The surface this antibody Fv covers, on a cytoplasmic protein from Bacillus, combines a hydrophobic patch of valine, phenylalanine and tyrosine with acidic side chains along a helix and a strand.

Target sequence: MNFKDYKVCHIYGQQMWHDQAIIIGNKEGLEQLRDMIDLALNENQSEDVFFPVDFEGYTLKIMCVEDDDKLEHLSLPYYDENYYTKSDDEISPENILKKST

Starting design: VH: DVQLQESGPSLVKPSQTLSLTCSVTGDSIEPGVWSWIRKFPGNRLEYMGYVLAGDKTKYNPSLKSRISITRDTSKNQYYLDLNSVTTEDTATYYCANFFLDYWGQGTLVTVSA VL: DIVLTQSPATLSVTPGNSVSLSCRASQSVFSNLHWYQQKSHESPRLLIKYADKLESGIPSRFRGRGRGTRFRLSINSVETEDFGMYFCQQSIKAIRTFGGGTKLEIK

Computed backbone of the complex, before any changes:
Amino acid sequence: MNFKDYKVCHIYGQQMWHDQAIIIGNKEGLEQLRDMIDLALNENQSEDVFFPVDFEGYTLKIMCVEDDDKLEHLSLPYYDENYYTKSDDEISPENILKKST
Amino acid sequence: DVQLQESGPSLVKPSQTLSLTCSVTGDSIEPGVWSWIRKFPGNRLEYMGYVLAGDKTKYNPSLKSRISITRDTSKNQYYLDLNSVTTEDTATYYCANFFLDYWGQGTLVTVSA
Amino acid sequence: DIVLTQSPATLSVTPGNSVSLSCRASQSVFSNLHWYQQKSHESPRLLIKYADKLESGIPSRFRGRGRGTRFRLSINSVETEDFGMYFCQQSIKAIRTFGGGTKLEIK
């Protein structure tokens, strides 16, 4: 596989409380991530397709949320099945940028 | 050596659905991201959208809910449906890969009564 | 949306002379700017990717430069096969946009 012509980026998310999250990519893939973070900082969000080494593309969305109340209620990226109780005011990632009223 | 080829009708009546097929040879469409672009009279190019694995799509907001891009990996084809066309949809339609370094030859679709 | 403004709209040149085409973005696209050539009755052909990287098979007389909002495509010693339309294209946003094009024609 010739990766010099492709931007490659893997994102391994935190699965459980205190788990490591890992981002691995080639230079070009990490540059794409940097550019999209910068765009989200300027426009509150960015979205594009990223590629793992098997080239099964995935969509990455980056959101910059400046509302501390929304952040306080953002659902956690990990889950404890034994003690998890869903809060009435919990905000899922897909809803974090929606207008509250 | 990836090759893309558009096919479909060259004339569509207003209010009908424009439907095009892109046939891909030389590589599988399953792992990739596949695009549609159109060129209006007067040389204006418009990126219409893409489809990727899991049939996920992203569409140009200018096309709103009129556009649908789908794929059939068993035939190594992907498709464009544009609903409720008007004469302003007259254009040359191209299929292309995500990086826009492989393009089909284009097909002129005229929308006329 | 990111608007790409190309200038000039038409550029007349005698073969053998050199030219430079301009593309300005309405906001920074960093290095995510690409150049295409399109001749009559042909599909677009990628010339330069990521501002300054020459695509495989493209003659070295083509050169791209720029970053941010200002980009240029240079053609040293224009040849007769170079006449046609040239477009810039941004890839920082998921919905790509193209410039309005520069027509390169024989003087």
């Amino acid at each position: 596989m010739n990766f010099k012509d492709y931007k490659v980026c893997h994102i391994y998310g935190q699965q459980m409380w205190h788990d490591q999250a890992i981002i691995i990519g080639n230079k070009e893939g990490l540059e794409q991530l940097r550019d999209m973070i910068d765009l989200a900082l300027n426009e509150n969000q960015s979205e594009d397709v990223f590629f793992p080494v098997d080239f099964e593309g995935y969509t990455l969305k980056i959101m910059c949320v400046e509302d501390d109340d929304k952040l306080e209620h953002l659902s956690l990226p990990y889950y404890d099945e034994n003690y998890y109780t869903k809060s009435d005011d919990e905000i899922s990632p897909e809803n974090i940028l929606k207008k509250s009223t | 050596d990836v090759q893309l080829q558009e096919s479909g009708p060259s004339l569509v009546k207003p209010s009908q659905t424009l439907s095009l097929t892109c046939s891909v040879t030389g590589d599988s469409i399953e792992p990739g991201v596949w695009s549609w672009i159109r060129k209006f009279p007067g040389n204006r190019l418009e990126y219409m959208g893409y489809v990727l694995a899991g049939d996920k799509t992203k569409y140009n907001p200018s096309l709103k809910s009129r556009i649908s891009i789908t794929r059939d990996t068993s035939k190594n084809q992907y498709y464009l449906d544009l609903n409720s066309v008007t004469t302003e949809d007259t254009a040359t339609y191209y299929c292309a890969n995500f990086f826009l370094d492989y393009w089909g030859q284009g097909t002129l679709v005229t929308v006329s009564a | 949306d990111i608007v790409l403004t190309q200038s000039p709209a038409t550029l007349s040149v005698t073969p053998g002379n050199s030219v430079s085409l301009s593309c300005r973005a309405s906001q920074s696209v960093f290095s995510n700017l690409h150049w295409y050539q399109q001749k009559s009755h042909e599909s677009p052909r990628l010339l330069i990717k990521y501002a300054d990287k020459l695509e495989s098979g493209i003659p070295s007389r083509f050169r791209g430069r720029g970053r941010g909002t200002r980009f240029r495509l240079s053609i040293n010693s224009v040849e007769t096969e170079d006449f046609g339309m040239y477009f810039c294209q941004q890839s920082i946003k998921a919905i790509r946009t193209f410039g309005g094009g520069t027509k390169l024609e024989i003087k």

Numbering runs sequentially along each chain. At the start, heavy-chain F98 and F99 cover the patch formed by target V49, F51 and Y6, while heavy-chain K58 and light-chain K93 and R96 pair with target E47, E43 and D48, respectively. Nothing here is measured: every structure and outcome is a computed prediction.

## Variant 1

Q: What is the predicted effect of heavy-chain D101V and light-chain K49Y on binding?

A: Neutral, so the starting design remains the incumbent, the best so far. Framework position 49 trades a salt bridge with target D5 for a glancing contact with target M1, and the pose shifts. Neither side chain at 101 steadily touches the target.

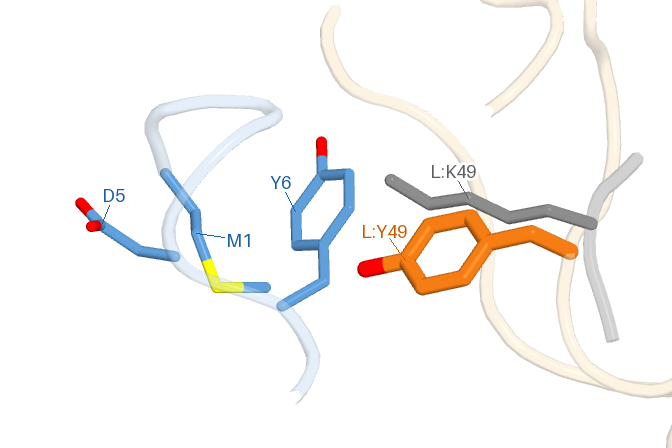
Light-chain K49Y is shown with target M1, D5 and Y6, the old side chain gray, the new one orange and the target blue. Dashes in these pictures mark polar contacts in a single prediction; the discussion ignores those that don't recur across predictions.

## Variant 2

Q: If the binder carries heavy-chain P31K, G32L and F98K with light-chain F30S, does binding get stronger?

A: No, it is predicted to weaken, and the incumbent stays. F98K puts a charge where a ring rests on target V49 and F51, and F30S removes the ring lying against target D35 and D38. Either could be costly, but the variant cannot be placed reliably.

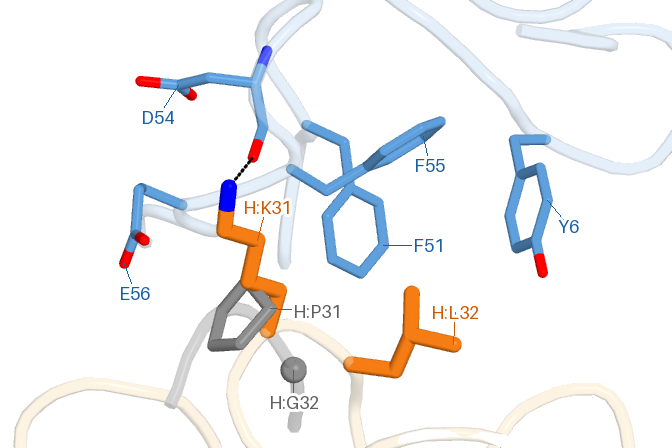
Heavy-chain P31K and G32L appear with target F51, D54, F55 and E56.

## Variant 3

Q: Should I worry about what light-chain K49Y and K53R do to binding?

A: No, they are predicted to enhance it, and both carry forward. Position 49 gives up its salt bridge to target D5, but the previously idle position 53 in CDR-L2 forms one with target E31, despite the like charge of target K27 nearby. The pose shifts, bringing heavy-chain P31 onto target F55, and light-chain F30 and Y50 onto target L39 and E31. Since K49Y also appears in the neutral variant 1, the arginine may matter, though it is never tested alone.

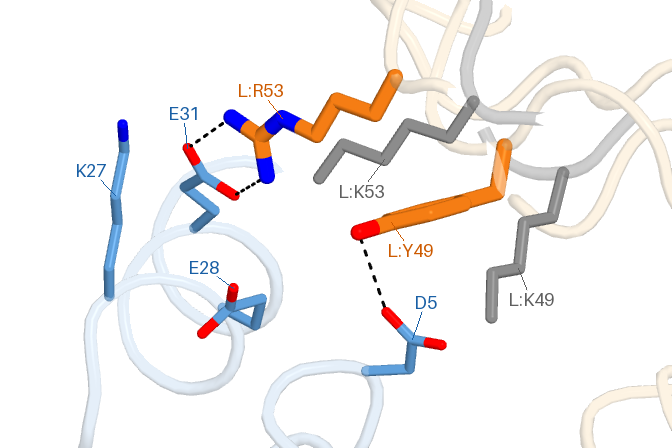
Light-chain K53R and K49Y appear with target D5, K27, E28 and E31.

## Variant 4

Q: Does heavy-chain D101V with light-chain Y50D, I92L and A94F help or hurt?

A: It helps, by prediction, and this becomes the incumbent. Light-chain position 50 leaves target E31, R34 and D35 to hydrogen-bond with target Y6. Heavy-chain V101 meets target M1, heavy-chain F99 and Y102 reach target F3, and heavy-chain D27 pairs with target K4. This hold on the target's N-terminus plausibly outweighs losing light-chain R53's bridge to target E31 and light-chain F30's contact with target L39. Light-chain L92 stays on target D35, while F94 only grazes target E47.

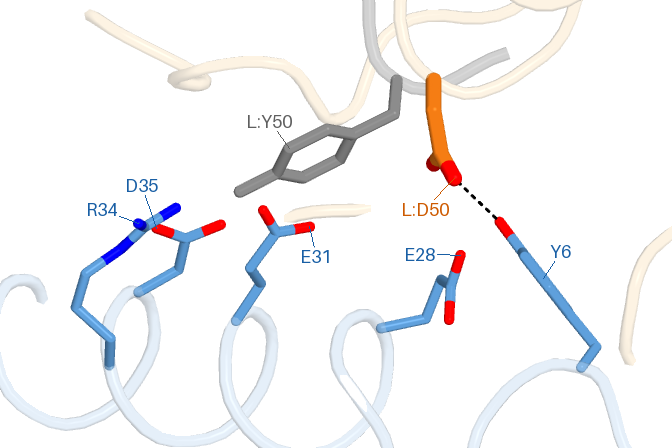
Light-chain Y50D appears with target Y6, E31, R34 and D35.

## Variant 5

Q: What is the modelled effect of heavy-chain G32S and F99I with light-chain F30W and D50N?

A: Strongly negative, so the incumbent stands. Heavy-chain F99 sits among four target rings, F3, Y6, F51 and F55, and isoleucine may fill that aromatic site poorly. With four substitutions and no dependable pose, that remains an inference.

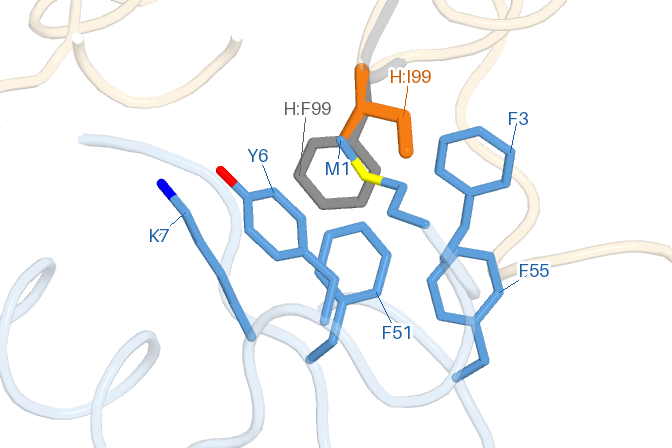
Heavy-chain F99I, laid onto the incumbent's pose, appears with target F3, Y6, F51 and F55.

## Variant 6

Q: Would heavy-chain E30D and light-chain Y49N strengthen binding?

A: No, predicted binding weakens sharply, and both are dropped. Heavy-chain D30 still sits near the like charge of target E56, while light-chain N49 loses the tyrosine's packing against target M1 and Y6. Neighbouring links to target K4, F3 and Y6 also go, suggesting that the ring steadies the whole N-terminal contact.

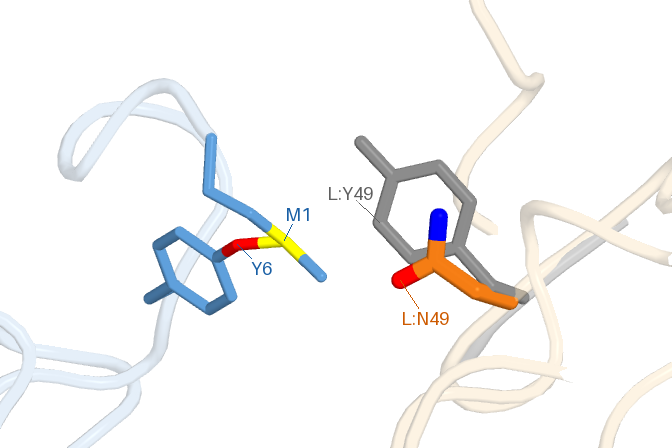
Light-chain Y49N appears with target M1 and Y6.

## Variant 7

Q: Should I worry about heavy-chain F98D with light-chain Q27L, N32H and R96L?

A: Yes, binding is predicted to worsen greatly, and none is kept. No clear pose emerges. F98D would set a charge against hydrophobic target V49 and F51, and the leucines cannot reproduce the hydrogen bond to target E43 or the salt bridge to target D48.

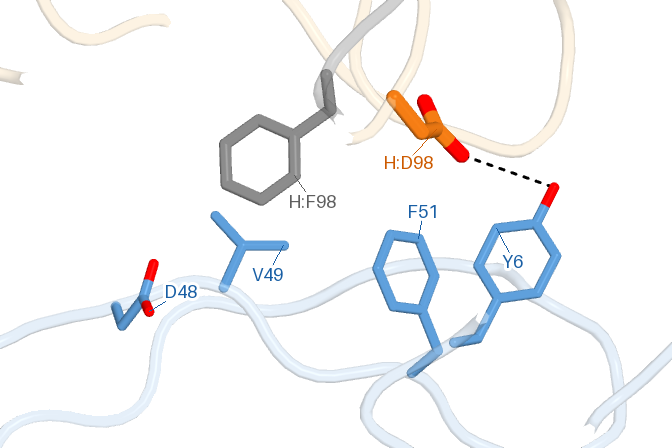
Heavy-chain F98D appears with target Y6, D48, V49 and F51.

## Variant 8

Q: Do heavy-chain Y50L and F98L with light-chain Y49D and D50K help or hurt?

A: They hurt badly in the prediction, leaving the incumbent in place. Three rings that cover target V49, F51, M1 and Y6 vanish together, along with the aspartate bonded to target Y6. Lost packing is a likely cause, although the new arrangement is uncertain.

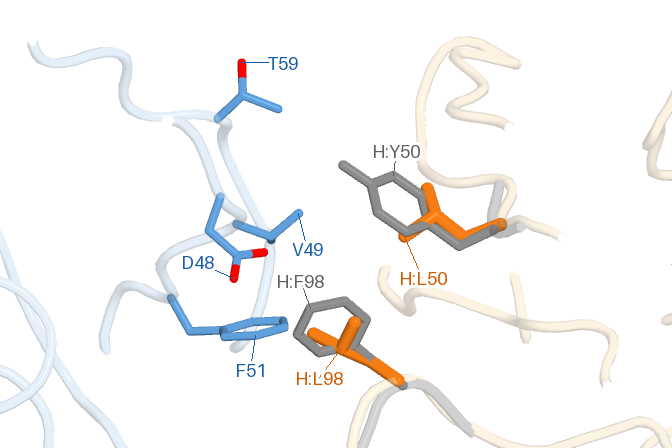
Heavy-chain F98L and Y50L, laid onto the incumbent's pose, appear with target V49 and F51.

## Variant 9

Q: Briefly, how do heavy-chain Y50I and N97H with light-chain S56Y and L92R affect computed binding?

A: Very negatively, and the set is discarded. Light-chain L92 lies against target D35, where arginine might offer a salt bridge but could also crowd the helix. The larger residues at heavy-chain 97 and light-chain 56 might likewise crowd target F3 and M1. Without a trustworthy pose, the cause stays open.

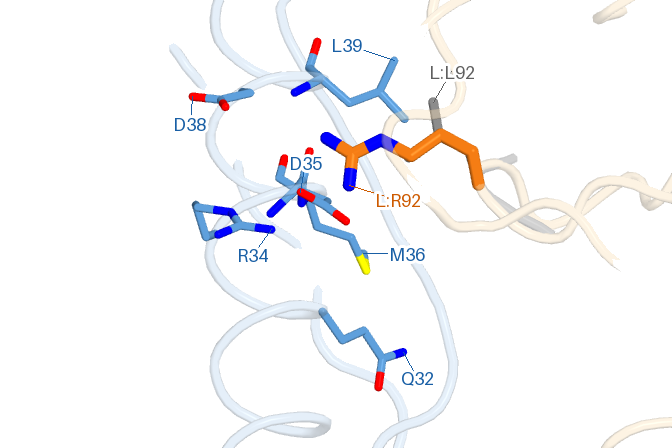
Light-chain L92R, laid onto the incumbent's pose, appears with target D35, D38 and L39.

## Variant 10

Q: With heavy-chain E30F and light-chain Y49K, does the binder hold more tightly?

A: No, it is expected to bind less well, so the incumbent stays. Heavy-chain F30 replaces repulsion from target E56 with packing, and light-chain D50 gains a bridge to target K7. However, light-chain K49 keeps target Y6 but loses M1, and heavy-chain contacts with target K4, F55 and F3 drop away. Those losses apparently count for more.

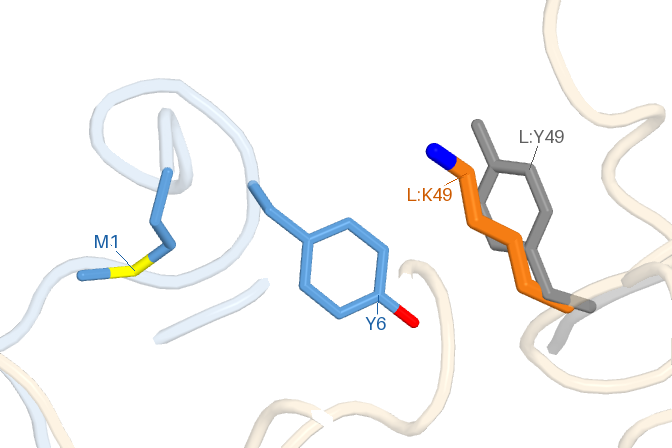
Light-chain Y49K appears with target M1 and Y6.

## Variant 11

Q: Are heavy-chain D27N and light-chain N32D cause for concern?

A: Yes, predicted binding falls steeply, and neither carries forward. The pose is unresolved, but charge offers an explanation. D27N removes the negative partner of target K4, while N32D turns a hydrogen-bonding partner of target D35 into a like charge. Similar shape does not guarantee similar chemistry.

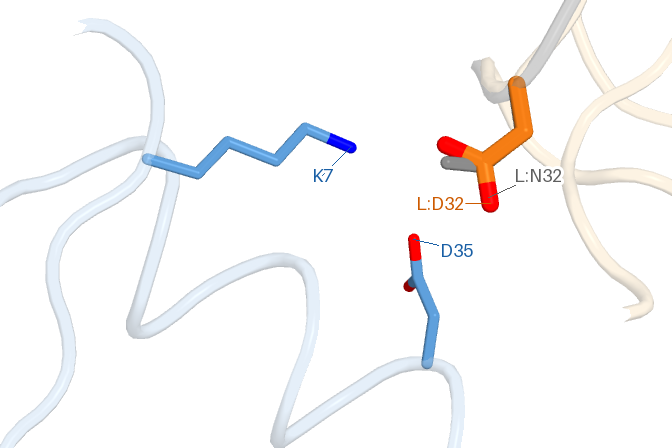
Light-chain N32D, laid onto the incumbent's pose, appears with target K7 and D35.

## Variant 12

Q: Do heavy-chain Y50I and K56D help or hurt?

A: They help predicted binding, giving a new incumbent. In CDR-H2, isoleucine only brushes target V49, which the tyrosine rests against, and position 56 has no steady contact before or after. The contacts do not explain the gain. Y50I also appears in variant 9, so a losing set need not condemn each member.

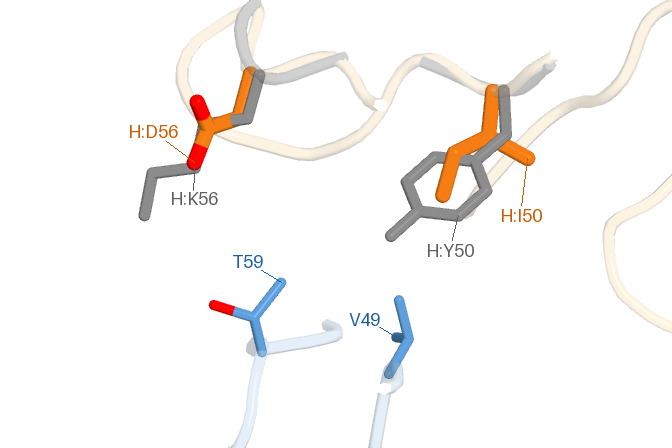
Heavy-chain Y50I and K56D appear with target V49 and T59.

## Variant 13

Q: What is the predicted effect of heavy-chain F98Y with light-chain Y49K, K93R and F94A?

A: Strongly negative, and the incumbent holds. F98Y adds a hydroxyl beside hydrophobic target V49 and F51, while Y49K and F94A remove rings from target M1, Y6 and D48. K93R preserves the charge facing target E43. No reliable pose is available to show which change matters.

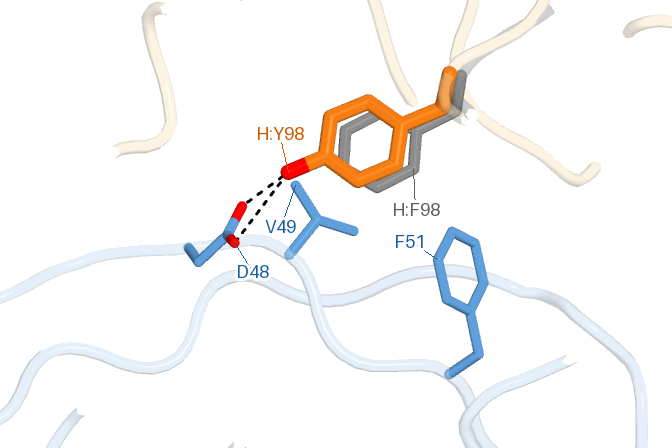
Heavy-chain F98Y appears with target D48, V49 and F51.

## Variant 14

Q: If the binder carries light-chain Q27R, N32K, Y49M and L92I, does binding improve?

A: No, it is modelled as much weaker, and the set is dropped. Light-chain R27 and K32 form salt bridges with target E43 and D35, but the lysine also approaches positive target R34. The pose shifts, light-chain M49 makes no steady contact, and heavy-chain contacts with target K4, F55 and M1 are lost. The new bridges seem unable to compensate.

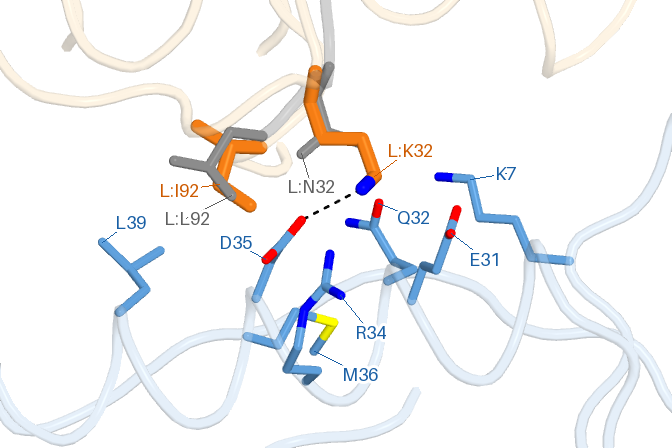
Light-chain N32K and L92I appear with target Q32, R34, D35 and L39.

## Variant 15

Q: Should heavy-chain I50Y and light-chain F94A worry me?

A: Yes, binding is predicted to be far worse, so neither is kept. The tyrosine regains target V49, but the alanine scarcely reaches target D48. The heavy chain gains contacts with target V49, T59 and K4, yet loses its salt bridge to K4 and some packing on target F55 and Y6. Variant 4 fares well with this tyrosine, which casts suspicion on F94A without isolating it.

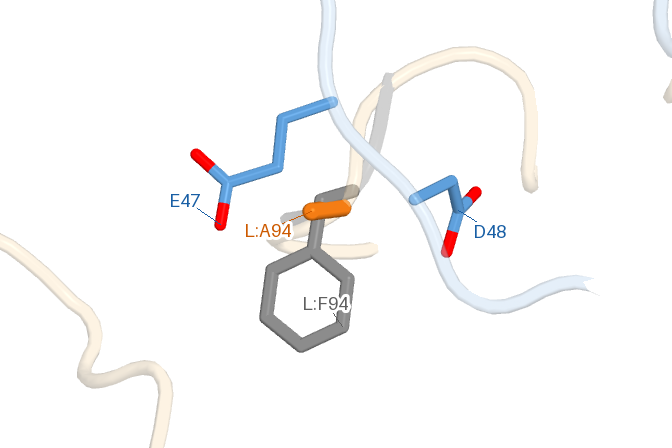
Light-chain F94A appears with target E47 and D48.

## The resulting design

The overall best is variant 12, predicted to bind far better than the start, with a confidently modelled interface. It carries heavy-chain Y50I, K56D and D101V and light-chain K49Y, Y50D, K53R, I92L and A94F.

Final sequence: VH: DVQLQESGPSLVKPSQTLSLTCSVTGDSIEPGVWSWIRKFPGNRLEYMGIVLAGDDTKYNPSLKSRISITRDTSKNQYYLDLNSVTTEDTATYYCANFFLVYWGQGTLVTVSA VL: DIVLTQSPATLSVTPGNSVSLSCRASQSVFSNLHWYQQKSHESPRLLIYDADRLESGIPSRFRGRGRGTRFRLSINSVETEDFGMYFCQQSLKFIRTFGGGTKLEIK

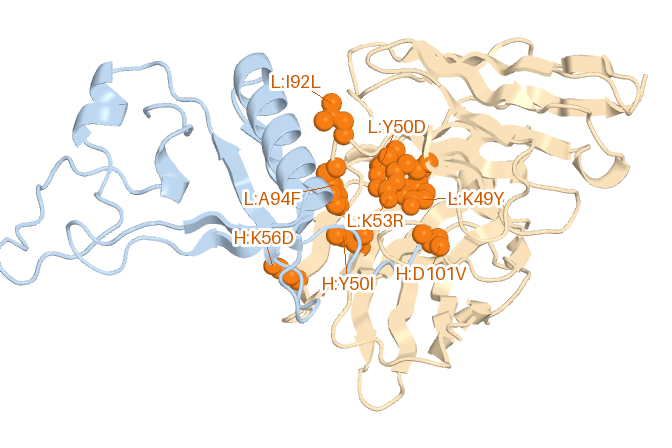
The final complex shows the target in pale blue and the binder in pale orange, with substituted side chains as orange spheres.

## What this target wants

The predictions favor an aromatic centre, with heavy-chain F98 on target V49 and F51, and heavy-chain F99 among target F3, Y6, F51 and F55. They also favor holding the target's N-terminus: a ring at light-chain 49, a hydrogen-bonding aspartate at light-chain 50, hydrophobic packing from heavy-chain 101 and 102, and an acid at heavy-chain 27 facing target K4.

Around this centre, the favored design meets target E47, E28, E43 and D48 with positive side chains at heavy-chain 58 and light-chain 53, 93 and 96. Target D35 instead gets uncharged partners, light-chain F30, N32 and L92, and light-chain F94 rests on target D48.

The predictions disfavor replacing the central phenylalanines, removing the rings at light-chain 49 or 94, placing either charge at light-chain 32, and gaining salt bridges at the expense of N-terminal contacts. Because every variant combines substitutions, each of these preferences is an inference.